Side-chain substitutions in a minibinder against a lipocalin-like protein

An exposed β-strand poses a twofold chemical problem: its backbone needs hydrogen-bond partners, while its mixed aromatic and basic side chains need compatible neighbours. Such a strand formed the core of this site on a lipocalin-like domain-containing protein from a Prevotellaceae bacterium. All structures and binding outcomes here were computational predictions, and none was measured in an assay.

Target sequence: MKKSLLFFATISLLFFTACTSRKNDSATSGEVERTETSADAKPVADSTLYGTATDDWGMSTFAVKTADGREVQLVRTHNDGTSAKIYGDLTPGNAYALTTTDNGTALAIAINLTQLKQVVRSGFKIVNGQLLLPRSNGEEPVEILKLNADSLVAKGQTTVYRFGKNKH

Starting binder, 67 residues: DDYYYTLEVFENGKWIQYIMIGGEWYPIEVIDGKKFARVPVDEDDDSEYYAYELDKNYRIINSYYYS

Predicted structure:
């Protein structure tokens, strides 16, 4: 086997290993905090809400229980006629990252963190409902195209990510 | 249940495939028509590694040690 093989593999590994080894606890806990950026003049307050889905909601609503025991029930349709963006299955007992709209009465974005953690298996962050995937030169915002118990398809500006959980 | 985890990334006009080994993502490389994933023995020492040969179902079928 040739020495050039080692050099190439080491470079590729650094893109993903560095992201997982330095920040593996921030996004997997589901409590994403503001990253301190001294060079950026625009502070970003993270309004993402975290909770565990209850079993007392229906087709037009969704409800979670936060860590302090409060139940937050939200409607899925908005005053402007648009609807919540829901990524992953709505499953009682799963953990979610949420954003709200309409003065906190409506669900804007829901991401099933239980499914996301099972599929990605490495570090990620969520800031204001935006999924950020680690890169060697920082973090890449991505649009979730598909999320379920077995897969994530996500799109960055010039990238596409396909994560899979596969049964032997 | 026995699971394995995969990642494909499209970038720069091509797809690069990754396999998870021991909790970390490793790129899959094709050398002489065979698929490999290289796993360093020590994260701080890139001169010592295992090369795992993969079949088309992403199973490890051979391992090779280099130092």
């Amino acid at each position: 086997m040739k020495k050039s093989l080692l050099f190439f593999a080491t470079i590729s590994l650094l893109f993903f290993t560095a992201c997982t080894s330095r920040k593996n606890d921030s996004a997997t806990s589901g409590e994403v905090e503001r990253t301190e950026t001294s060079a950026d003049a625009k502070p970003v307050a993270d309004s993402t809400l975290y909770g565990t889905a209850t079993d007392d909601w229906g087709m037009s609503t969704f409800a979670v229980k936060t860590a302090d025991g409060r139940e937050v029930q939200l409607v899925r349709t908005h005053n402007d006629g648009t609807s919540a963006k829901i990524y992953g299955d709505l499953t009682p007992g799963n953990a979610y990252a949420l954003t709200t709209t309409d003065n906190g009465t409506a669900l804007a974005i829901a991401i099933n963190l239980t499914q996301l953690k099972q599929v990605v298996r490495s570090g990620f962050k969520i800031v204001n409902g935006q999924l950020l995937l680690p890169r060697s030169n920082g973090e890449e915002p991505v649009e979730i195209l598909k999320l379920n118990a077995d897969s994530l398809v996500a799109k960055g500006q010039t990238t596409v990510y396909r994560f899979g959980k596969n049964k032997h | 249940d026995d699971y394995y985890y995969t990642l494909e990334v499209f970038e720069n006009g091509k797809w690069i495939q990754y396999i998870m080994i021991g909790g970390e993502w490793y790129p899959i490389e094709v050398i002489d028509g065979k698929k490999f994933a290289r796993v360093p023995v020590d994260e701080d020492d890139d001169s010592e590694y295992y090369a795992y040969e993969l079949d088309k179902n992403y199973r490890i079928i051979n391992s090779y040690y280099y130092s």

The binder's first strand ran antiparallel to the target's C-terminal stretch, with binder Asp2, Tyr4, Thr6, Glu8 and Phe10 making backbone hydrogen bonds to target His168, Asn166, Gly164, Arg162 and Val160, respectively. Each step altered the best design so far and was compared with it.

The first step, E11L, replaced a first-strand glutamate that formed a salt bridge with target Arg135 and rested against Thr159. The variant was predicted to bind equally well and was not kept. Leucine only grazed those residues, suggesting that the salt bridge contributed little net benefit.

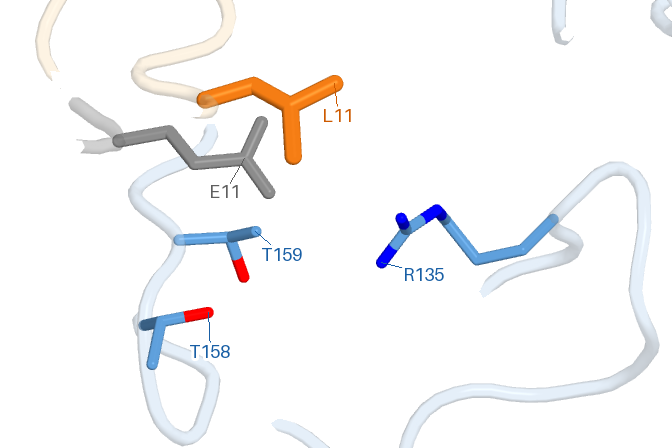
E11L near target Arg135, Thr158 and Thr159, with the old side chain gray, the new one orange and target residues blue. In every panel, a dashed line is a polar contact in that particular model; only those that persist from model to model count as bonds in the text.

E24D shortened a third-strand side chain with no persistent target contact. Modelled binding improved, and the substitution was carried forward. Aspartate made no lasting contact either, but binder Leu7 now lay against target Tyr161, so the effect may have been indirect.

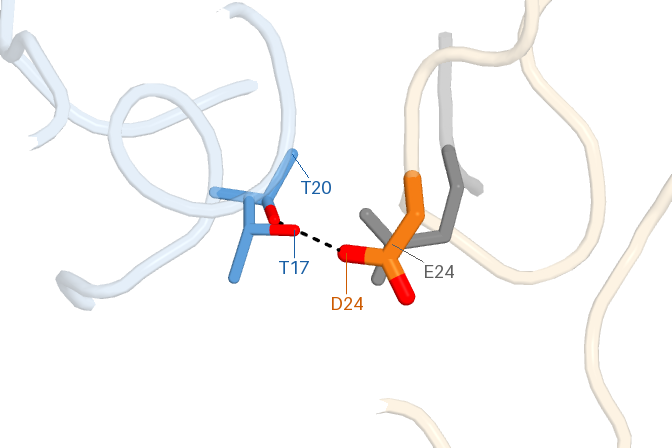
E24D with target Thr17 and Thr20.

W25Y changed the neighbouring tryptophan, which touched target Phe16 and Phe163 and hydrogen-bonded to Ser122. The result was better predicted binding, and this substitution was also retained. The binder shifted, and tyrosine sat against Ser122 and Phe163. The smaller ring may have fitted more easily while preserving aromatic contact.

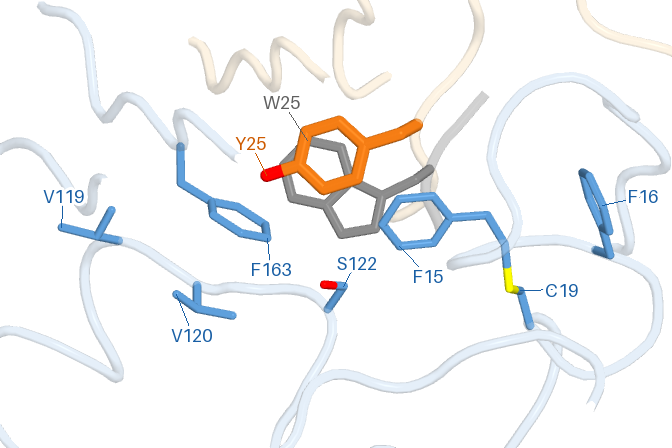
W25Y among target Phe15, Phe16, Ser122 and Phe163.

L7F/Y18W/N57I altered a first-strand leucine nestled against target Phe15, Tyr161 and Phe163, a second-strand tyrosine without stable contacts, and a loop asparagine that brushed target His168. Predicted affinity fell sharply, and the set was discarded. No reliable binding arrangement emerged. Crowding at position 7 was plausible but could not be separated from the other changes.

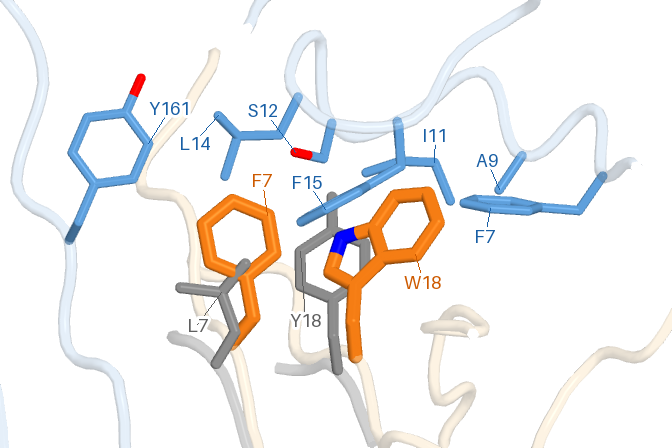
L7F and Y18W overlaid on the earlier design's pose, near target Leu14, Phe15 and Tyr161.

Y4F/L7H/E43K changed the same leucine, a first-strand tyrosine beside target Asn166 and His168, and a loop glutamate with no steady contact. Modelled binding dropped steeply, and the variant was dropped. Binder Phe4 preserved the backbone bonds and Lys43 found no partner, while His7 retained only target Phe163. A polar ring may have suited that aromatic patch poorly, although its effect was not isolated.

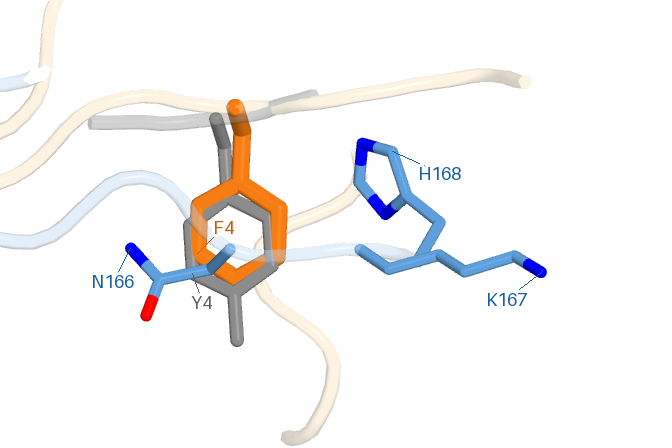
Y4F beside target Asn166, Lys167 and His168.

Y3F/Y5W/L7F combined the leucine with two first-strand tyrosines: Tyr3 lay along target Lys165, Asn166 and Lys167, and Tyr5 against Arg121 and Lys165. The substitutions greatly weakened predicted binding and were not adopted. Binder Phe3 lost Asn166, Phe7 lost Phe15, and Trp5 left Arg121 and reached target Gln118, Val119 and Asp150. The added bulk may together have displaced the strand, since binder Phe10 also stopped resting on target Val160.

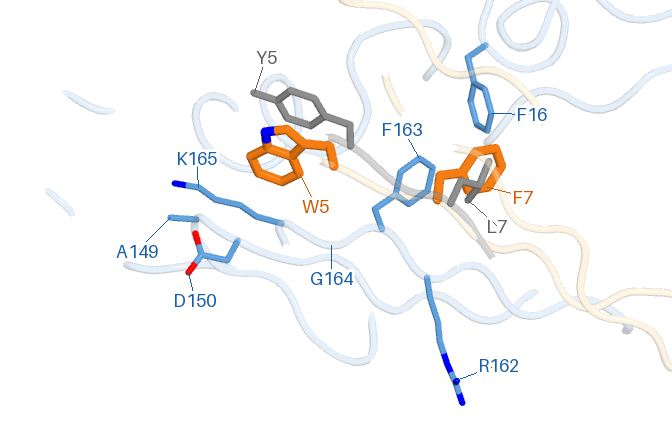
Y5W and L7F near target Asp150, Phe163, Gly164 and Lys165.

W15Y replaced a second-strand tryptophan covering target Val160 and Arg162. The variant was expected to bind about as well and was set aside. Tyrosine held neither contact, but binder Glu8 formed a salt bridge with Arg162, perhaps in compensation.

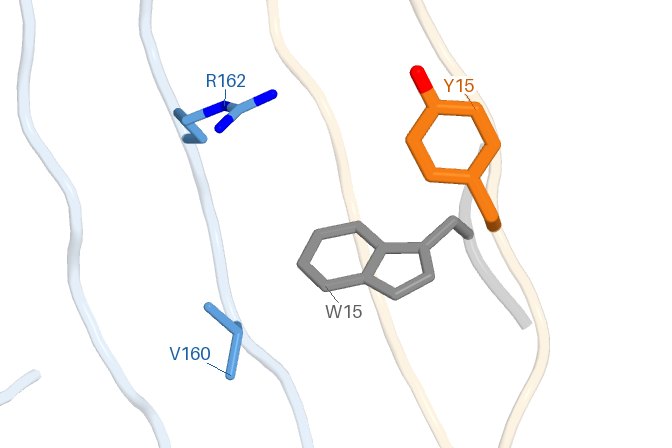
W15Y with target Val160 and Arg162.

Y4E/V9L/Y25N changed the tyrosine beside target Asn166 and His168, a first-strand valine touching Tyr161, and the tyrosine against Ser122 and Phe163. Modelled binding weakened severely, so none was kept. Binder Glu4 maintained the backbone pairing and hydrogen-bonded to His168, and Leu9 still met Tyr161, but Asn25 lost its contacts. Removing that ring was a possible cause, though all three substitutions remained suspect.

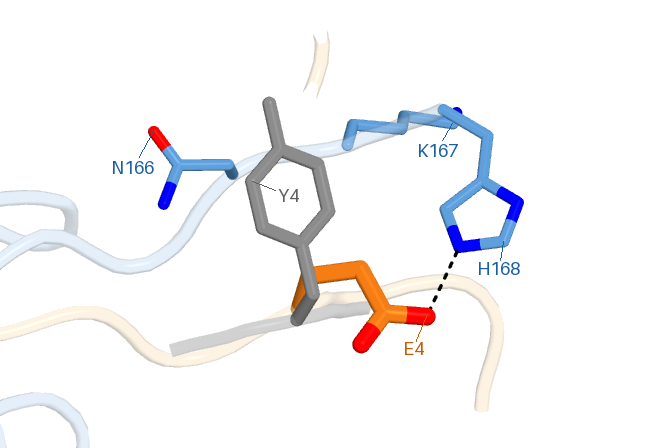
Y4E beside target Asn166, Lys167 and His168.

N57R lengthened the loop residue that skimmed target His168. Predicted binding was essentially unaffected, and asparagine stayed. Arginine hydrogen-bonded to His168, but binder Asp1 lost its salt bridge with target Lys167, and the two effects may have cancelled.

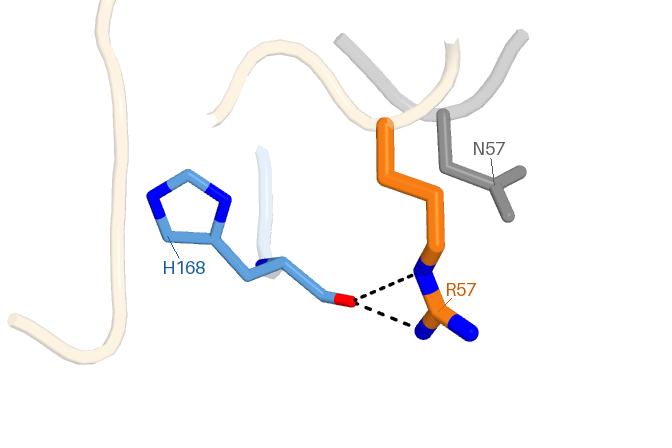
N57R next to target His168.

Y3W enlarged the ring lying along target Lys165, Asn166 and Lys167. Computed affinity was about unchanged, and the substitution was not taken up. Tryptophan met the same residues, suggesting room for a larger ring but little reward for it.

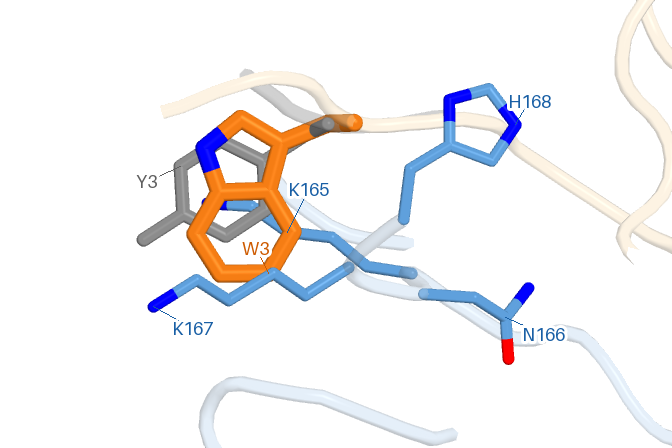
Y3W with target Lys165 through His168.

E8N removed the charge from a residue then engaging target Arg162 through its backbone. Binding held steady in the prediction, and glutamate remained. Asparagine preserved the hydrogen bond, as expected for an interaction that does not use the side chain.

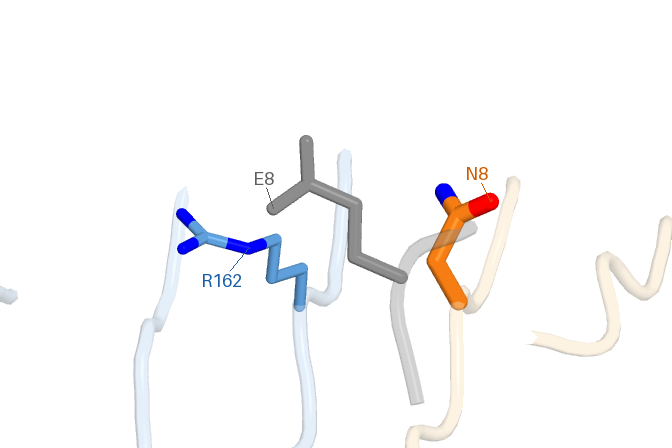
E8N opposite target Arg162.

Y3H put a smaller, more polar ring in place of the tyrosine along target Lys165 to Lys167. It left predicted binding much as it was and was not retained. The contacts persisted, so this position seemed to accept rings of varied size.

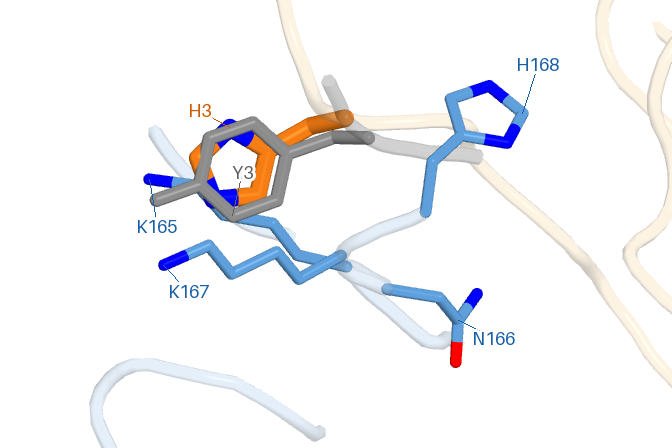
Y3H with target Lys165 through His168.

L7P changed only the leucine against target Phe15, Tyr161 and Phe163. The variant was predicted to bind far worse and was discarded. It could not be confidently placed on the target. Proline lacks an amide hydrogen and restricts the backbone, so it probably distorted the pairing strand while also removing leucine's hydrophobic contacts.

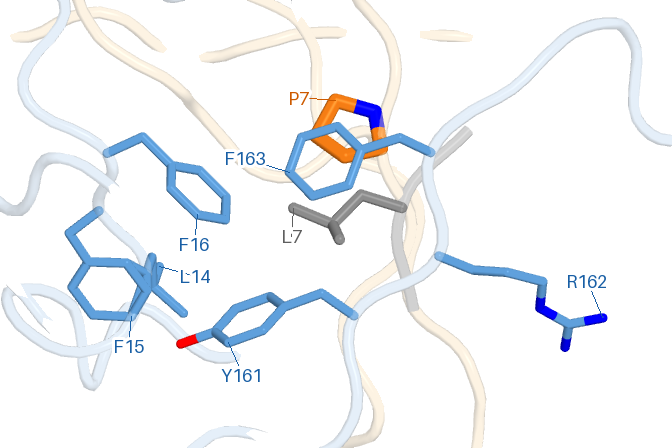
L7P near target Phe15, Tyr161, Arg162 and Phe163.

E8D/M20F/A51V altered the glutamate paired with target Arg162, a second-strand methionine against Arg121, and a sixth-strand alanine with no consistent contact. Modelled binding improved, and all three were carried forward. Binder Asp8 kept the backbone bond, Phe20 lay against Arg121, and Val51 made no steady contact. Binder Tyr25 now also touched Arg121 and hydrogen-bonded to its backbone. Aromatic rings pack well against arginine, which may have helped, but no single substitution could be credited.

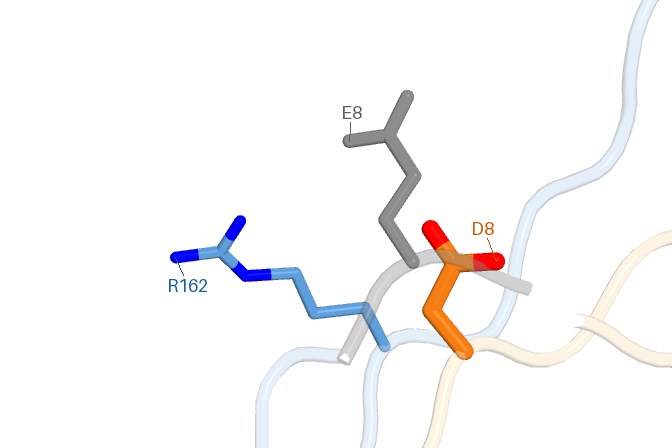
E8D opposite target Arg162.

A37H enlarged a fifth-strand alanine that had no lasting target contact. Predicted binding was much poorer, and alanine was kept. Histidine gained no partner, so the contacts did not explain the loss; the larger residue may have disturbed the binder's own packing.

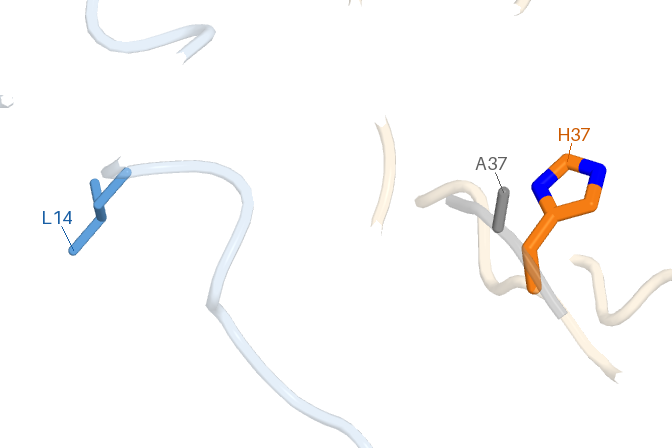
A37H with target Leu14.

Y18L replaced the second-strand tyrosine that lacked stable contacts. Computed affinity stayed about the same, and the substitution was not kept. Leucine likewise remained unengaged, although binder Pro27 came to touch target Ile11, apparently to little effect.

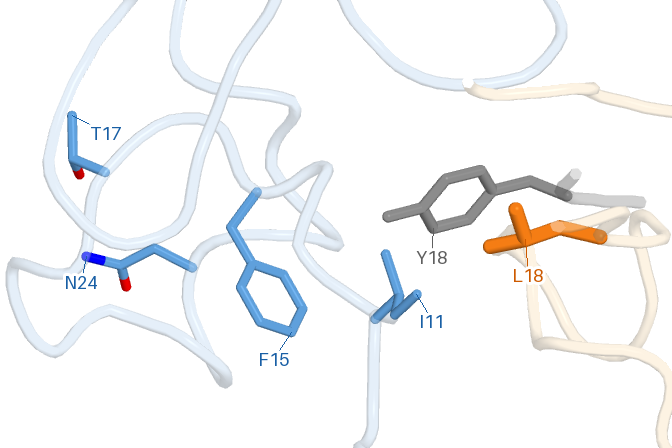
Y18L with target Ile11, Phe15, Thr17 and Asn24.

I16D introduced a charge at another second-strand position without a steady target contact. Modelled binding held level, and isoleucine stayed. Aspartate found no partner, probably because it lay too far from the target.

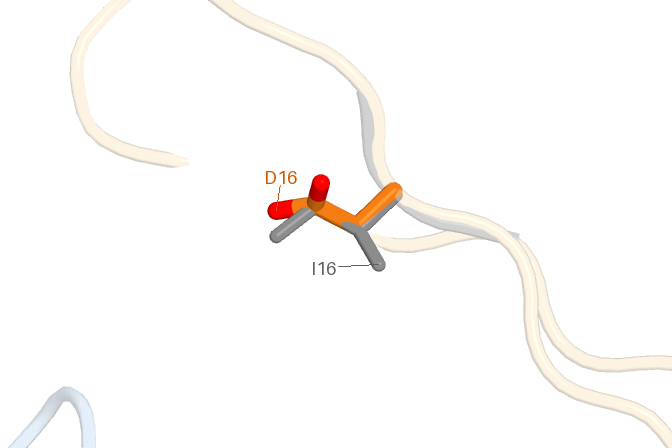
I16D, with the old binder overlaid on the new pose and no target residue close enough to draw.

D46N neutralized a loop aspartate with no persistent target contact. It left predicted binding about as it was and was not adopted. Asparagine also stayed unpaired, suggesting that this charge mattered little.

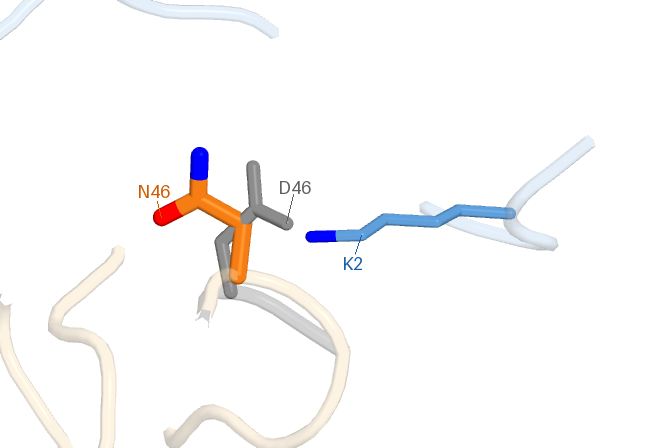
D46N with target Lys2, the old binder overlaid on the new pose.

The best design overall carried E8D/M20F/E24D/W25Y/A51V. It was predicted to bind far better than the starting design, through a confidently modelled interface.

Final binder: DDYYYTLDVFENGKWIQYIFIGGDYYPIEVIDGKKFARVPVDEDDDSEYYVYELDKNYRIINSYYYS

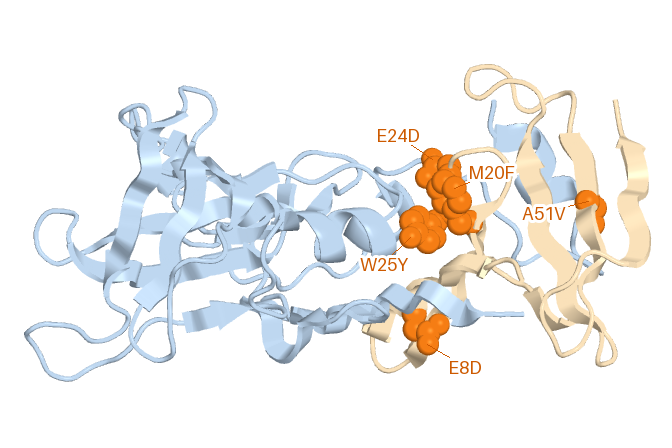
The final complex, with the target pale blue, the binder pale orange and the side chains that differ from the start as orange spheres.

For this target, the predictions favored an unbroken strand pairing through the backbone at binder positions 2, 4, 6, 8 and 10, with binder Leu7 and Val9 against the target's Tyr161 and Phe163 patch. Leucine was the safest choice at position 7: proline alone was very damaging, and phenylalanine or histidine appeared only in combinations that fared much worse. The predictions also favored tyrosine over tryptophan at position 25, against target Ser122 and Phe163, and the best design gathered the rings of binder Tyr5, Phe20 and Tyr25 around target Arg121.

Binder position 3 accepted several rings, position 8 did not require a charge, and the contacts of Glu11 and Trp15 could each be given up with little predicted cost. Positions without steady contacts still mattered, since aspartate was preferred to glutamate at 24 and alanine strongly to histidine at 37. The predictions argued against breaking the first strand or enlarging Ala37, and, less certainly, against enlarging positions 5 and 7 together or removing the ring at 25.